Side-chain edits in a nanobody against a YrhB domain-containing protein

The surface covered by this nanobody, on a YrhB domain-containing protein from Acetobacteraceae, comprised a helix near the C-terminus, a neighbouring strand and loop, and parts of the N-terminal region. All structures and binding effects here were computed rather than measured, and may be mistaken.

Target sequence: MRRALLAAALAACAPLRAEEERMSGQSPRAPGPVRDRATAIAVAMEAVAAADPTTDWVPVEEATRERPFGWVVFYTTRAHRETGEPRFMKPGNGPVAVERAMGQVTMLPSAGNPDFVIGVFEAAWTERQRR

Starting nanobody: QVQLQESGGGLVQAGGSLRLSCAVSGSTSNIVTLDWYRQAPGKQRELVASLLFFGSTIYADSVKGRFTITRDNAKNTVYLQMNSLKPEDTAVYYCHALVLVDYSRLKVGNYWGQGTQVTVSS

Residues were numbered sequentially along each chain, without an antibody numbering scheme. Every edit was made in the binder, and each variant was compared with the parent sequence, meaning the best design up to that point.

H96F, at the base of CDR3, was predicted to weaken binding. The histidine had made no lasting contact with the target, and with phenylalanine the binder could not be placed reliably. The contacts did not explain the loss.

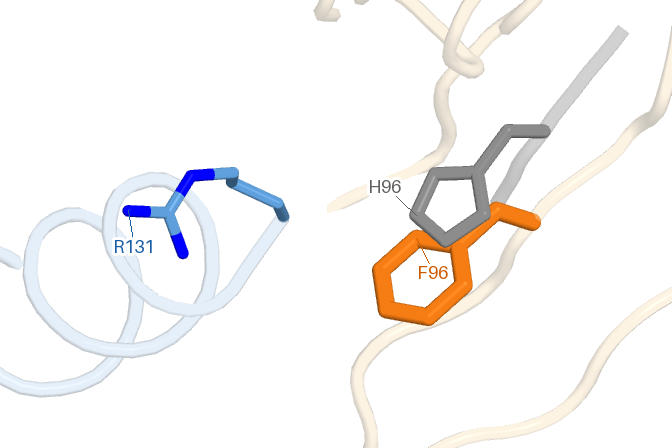
H96F near target R131, with the old side chain in gray, the new one in orange and target residues in blue. Each close-up shows one of several predicted models, with close polar atoms joined by dashes; a bond that most other predictions lack is treated as absent in the text.

Binding was next modelled for L51K, in CDR2, and the result was a loss relative to the parent sequence. The leucine had only grazed target E20. Lysine might have paired with that acid, but no dependable binding geometry emerged.

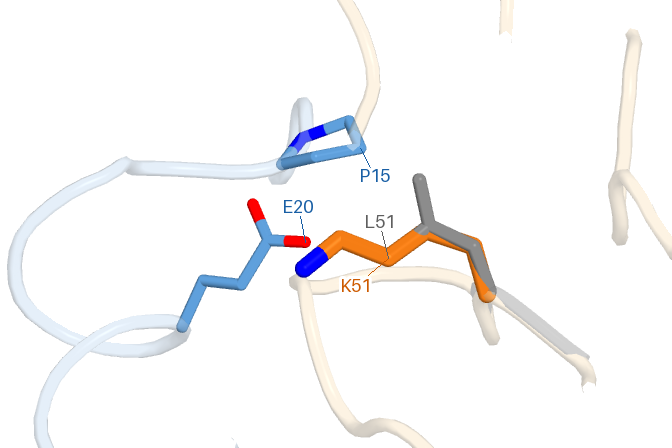
L51K laid onto the parent's pose, with target P15 and E20.

When V108Y was introduced in CDR3, the predicted verdict was impairment. Valine had rested against E127 on the target helix, whereas the tyrosine variant found no convincing position. The ring may have been too bulky for this spot.

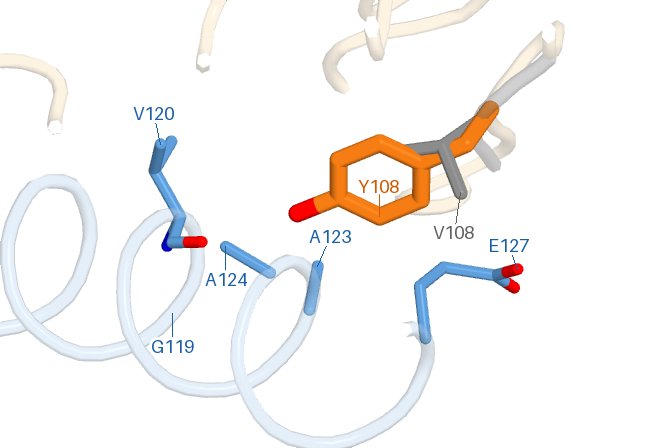
V108Y laid onto the parent's pose, with target G119, V120, A123, A124 and E127.

According to the prediction, L52Y in CDR2 bound far better than the parent sequence. Leucine had contacted target F121. Tyrosine kept that contact, reached target A124 and hydrogen-bonded to target R128, although binder F53 lost target V120. A ring tipped with a hydroxyl probably suited a hydrophobic patch with a polar rim. L52Y was carried forward.

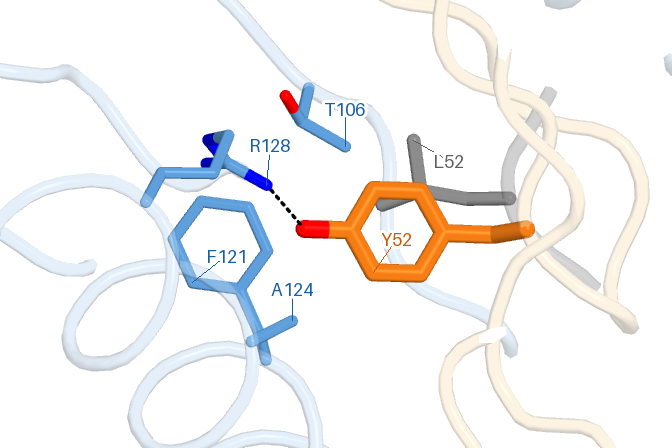
L52Y with target T106, F121, A124 and R128.

S29F+L106N, compared with the new parent sequence, produced looser predicted binding. In CDR1, F29 gained contact with target A7. In CDR3, leucine had covered target F116 and G119, but asparagine only brushed G119 and A123, and the binder shifted. Losing that nonpolar cover was a plausible cause, though the edits were not separated.

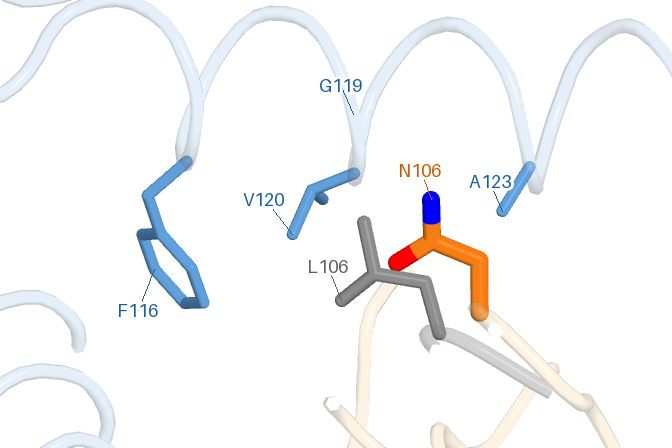
L106N with target F116, G119, V120 and A123.

Checked computationally, V108W looked like a large downgrade. Tryptophan exchanged valine's contact with target E127 for target G119, V120 and A123. The binder moved, and its T57 lost a hydrogen bond to the backbone of target S24. Together with V108Y, this suggested that a large ring here displaced the binder, even when the ring itself touched more of the helix.

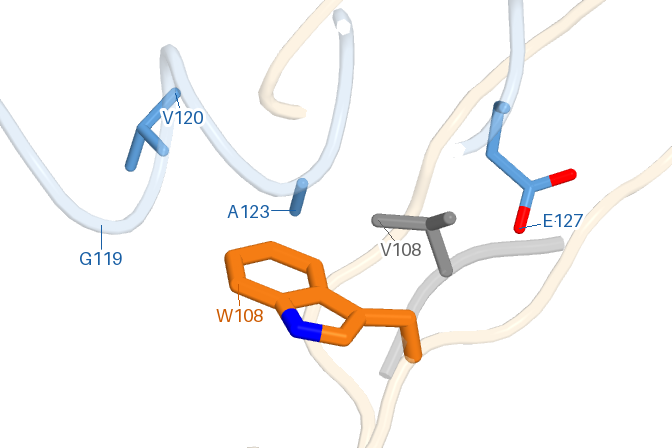
V108W with target G119, V120, A123 and E127.

N110R, in CDR3, left predicted binding essentially unchanged and was not kept. Asparagine had hydrogen-bonded to target E127 and R131. Arginine formed a salt bridge and a backbone hydrogen bond with E127 but gave up R131, so the exchange may have balanced out.

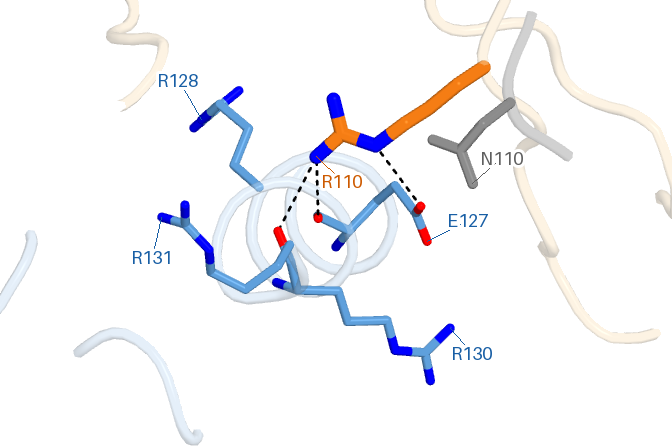
N110R with target E127, R128, R130 and R131.

For S56T+L98G+L100H, the computed result was a large loss. In the parent sequence, S56 of CDR2 hydrogen-bonded to the backbone of target M107, while in CDR3, L98 lay against target A124 and E127 and L100 skimmed target F116. The variant had no trustworthy placement. Removing the L98 side chain could have left a gap, but no single edit could be blamed.

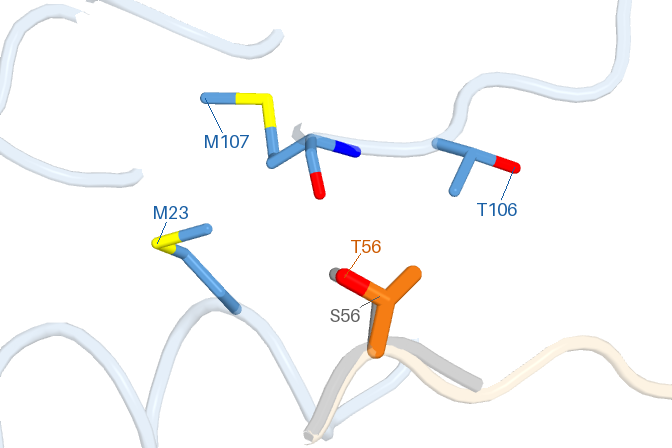
S56T laid onto the parent's pose, with target M23, T106 and M107.

With I31F+L106T, the modelled verdict was impaired binding. The slight contact of I31 in CDR1 with target L6 disappeared, as did the contacts of L106 with target F116 and G119, and the binder shifted. Like asparagine, threonine may have been too short and polar for position 106.

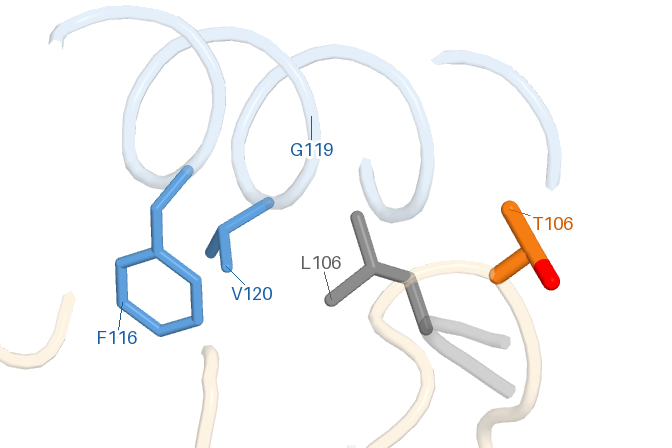
L106T with target F116, G119 and V120.

G55S+Y59I, both in CDR2, was predicted to bind worse than the parent sequence. Position 55 traded a faint contact with target S24 for one with M23. Tyrosine 59 had leaned on target Q26, whereas isoleucine scarcely reached target Q104. As the binder moved, its F54 left target L108 and P109, which may have mattered more than either local change.

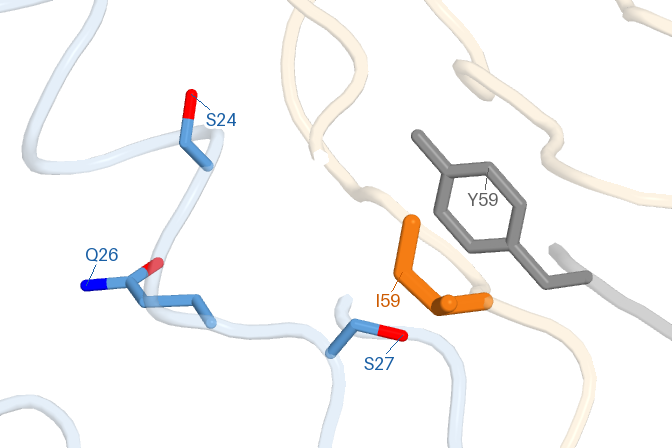
Y59I with target S24, Q26 and S27.

T57K, in CDR2, produced roughly equivalent predicted binding and was not retained. Threonine's hydrogen bond to the backbone of target S24 gave way to glancing contacts with target E20 and Q104. That bond therefore appeared dispensable, and its loss was unlikely to explain the V108W result alone.

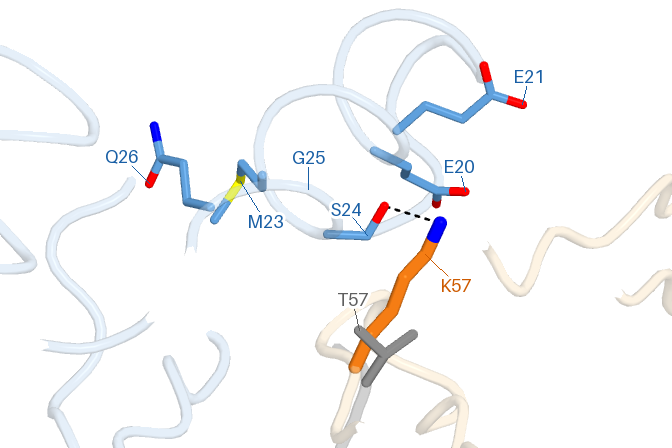
T57K with target E20, E21, M23, S24, G25 and Q26.

In the model, F53Y+Y59Q looked like a wash, and the parent sequence stayed. F53, in CDR2, had nestled against target L6, A9 and L10. In the shifted complex, Y53 lightly met target P109, V117 and V120, and Q59 kept only a trace of the contact with target Q26. The target's N-terminal region seemed to contribute little.

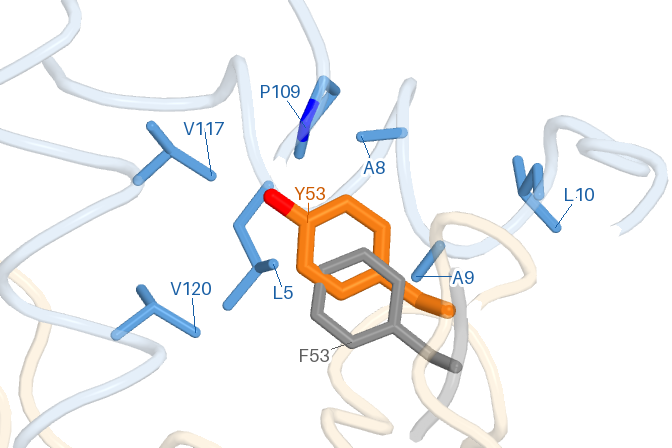
F53Y with target L5, A8, A9, L10, P109, V117 and V120.

Y52M+I58V was predicted to weaken binding greatly. Y52 had engaged target F121, A124 and R128, and I58 had touched target Q104, but the variant could not be positioned with confidence. Methionine, like the original leucine, lacked both ring and hydroxyl, a likely cause, although I58V may have contributed.

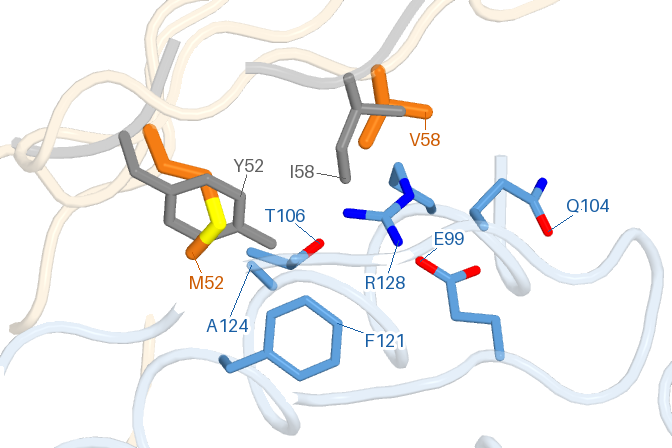
Y52M+I58V with target E99, Q104, T106, F121, A124 and R128.

Binding was then computed for S50A+Y103R, and the result was a gain. In CDR2, position 50 lost its marginal contact with target R128. In CDR3, tyrosine had touched target R2, R3, L6 and F116, while arginine kept only F116 as the binder shifted. These reduced contacts did not account for the improvement, and neither edit was tested alone. Both entered the parent sequence.

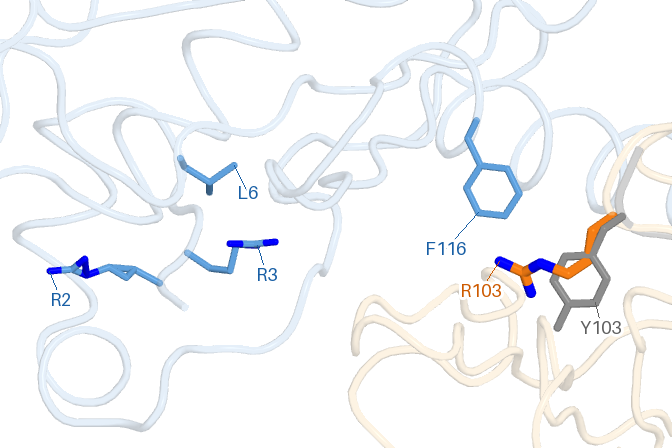
Y103R with target R2, R3, L6 and F116.

When L98F+L100G was introduced, the predicted verdict was severe impairment. L98 had sat against target A124 and E127, and L100 against target F116, and without them no reliable complex was obtained. Both variants that replaced this pair fared very poorly, suggesting that one or both leucines fitted the helix closely.

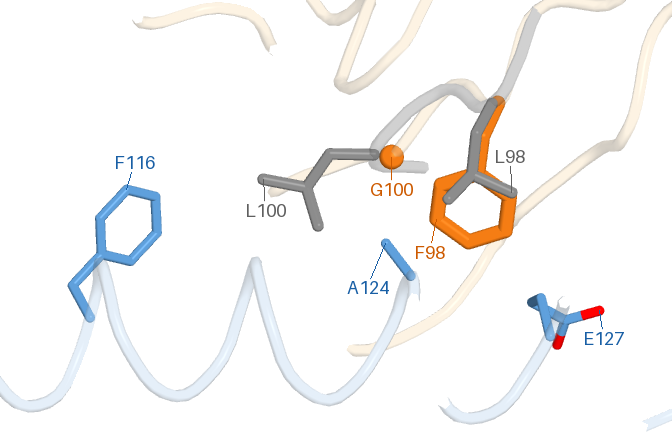
L98F+L100G laid onto the parent's pose, with target F116, A124 and E127.

By prediction, S56M+L106V+N110H bound far worse than the parent sequence. M56 touched target T106 but lost serine's hydrogen bond to the M107 backbone. V106 contacted target G119 and V120 but not F116, while H110 preserved the hydrogen bond to target E127. The binder shifted, and either the lost backbone bond or the shorter side chain at 106 could have been responsible.

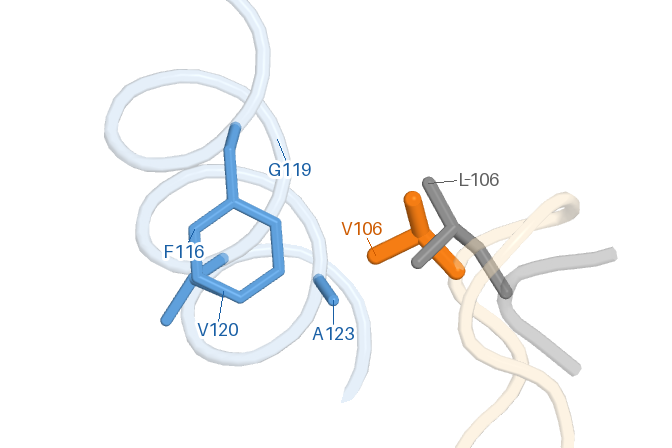
L106V with target F116, G119, V120 and A123.

I58K+L106M+G109E produced tighter predicted binding. K58 replaced a contact with target Q104 by a salt bridge to target E99. M106 retained target F116 and G119 and added V120, and position 109 remained without steady contact. In the adjusted complex, binder F53 gained target F116 and V120, while Y52 lost target A124. The charge pair and the long, flexible methionine were both plausible contributors, though neither was isolated. All three edits were carried forward.

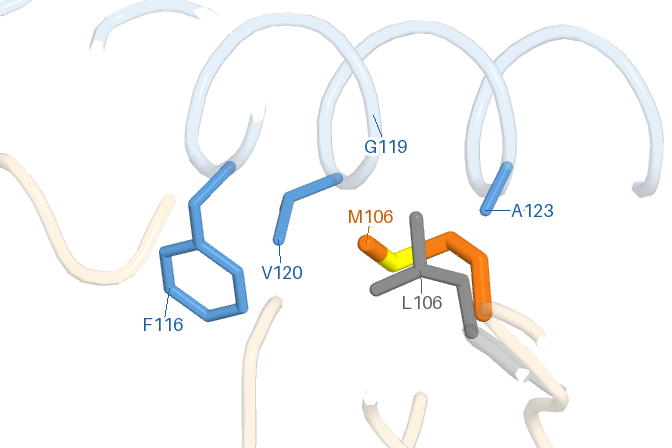
L106M with target F116, G119, V120 and A123.

Checked in the model, F54L in CDR2 looked like a large downgrade. Phenylalanine had lain against L108 and P109 of the target loop, and the leucine variant had no credible placement. Hydrophobicity alone was apparently insufficient, perhaps because a flat ring fitted better against the proline.

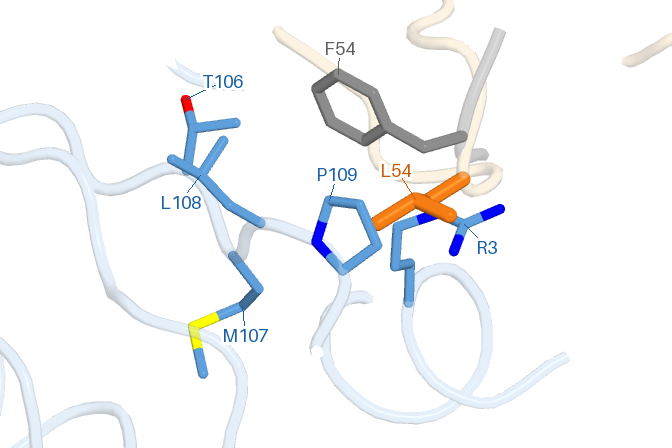
F54L laid onto the parent's pose, with target R3, T106, M107, L108 and P109.

The best design overall carried S50A+L52Y+I58K+Y103R+L106M+G109E. It was predicted to bind far better than the starting nanobody, with a confidently modelled interface.

Final nanobody: QVQLQESGGGLVQAGGSLRLSCAVSGSTSNIVTLDWYRQAPGKQRELVAALYFFGSTKYADSVKGRFTITRDNAKNTVYLQMNSLKPEDTAVYYCHALVLVDRSRMKVENYWGQGTQVTVSS

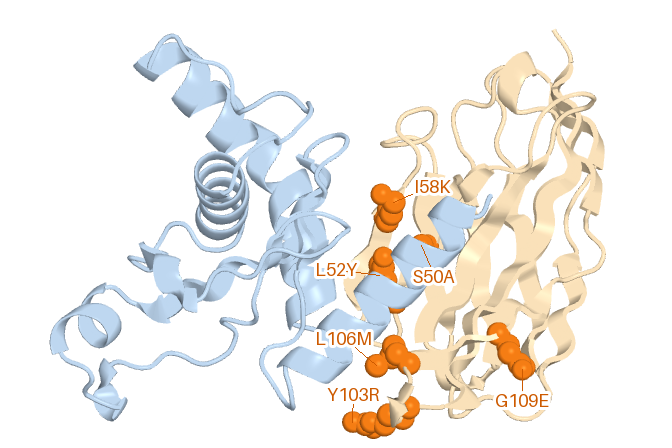
The final complex, with the target in pale blue, the binder in pale orange and side chains that differ from the start as orange spheres.

Taken together, the predictions favored a binder that covered the target helix from F116 to R128 and the adjoining strand and loop. The clearest preferences, from single edits, were for tyrosine at binder position 52, against target F121 and R128, phenylalanine at 54, against target L108 and P109, and a compact side chain such as valine at 108, beside target E127.

Combined edits gave weaker support for a long nonpolar side chain at 106, over target F116, G119 and V120, leucines at 98 and 100, serine at 56 for the target M107 backbone, and lysine at 58 opposite target E99. Position 110 accepted either asparagine or arginine as a partner for target E127, and contacts with the target's N-terminal region appeared largely expendable. The predictions disfavored large rings at 108, short or polar residues at 106, loss of the rings at 52 or 54, and the edits H96F and L51K, even though those two positions had made little or no contact.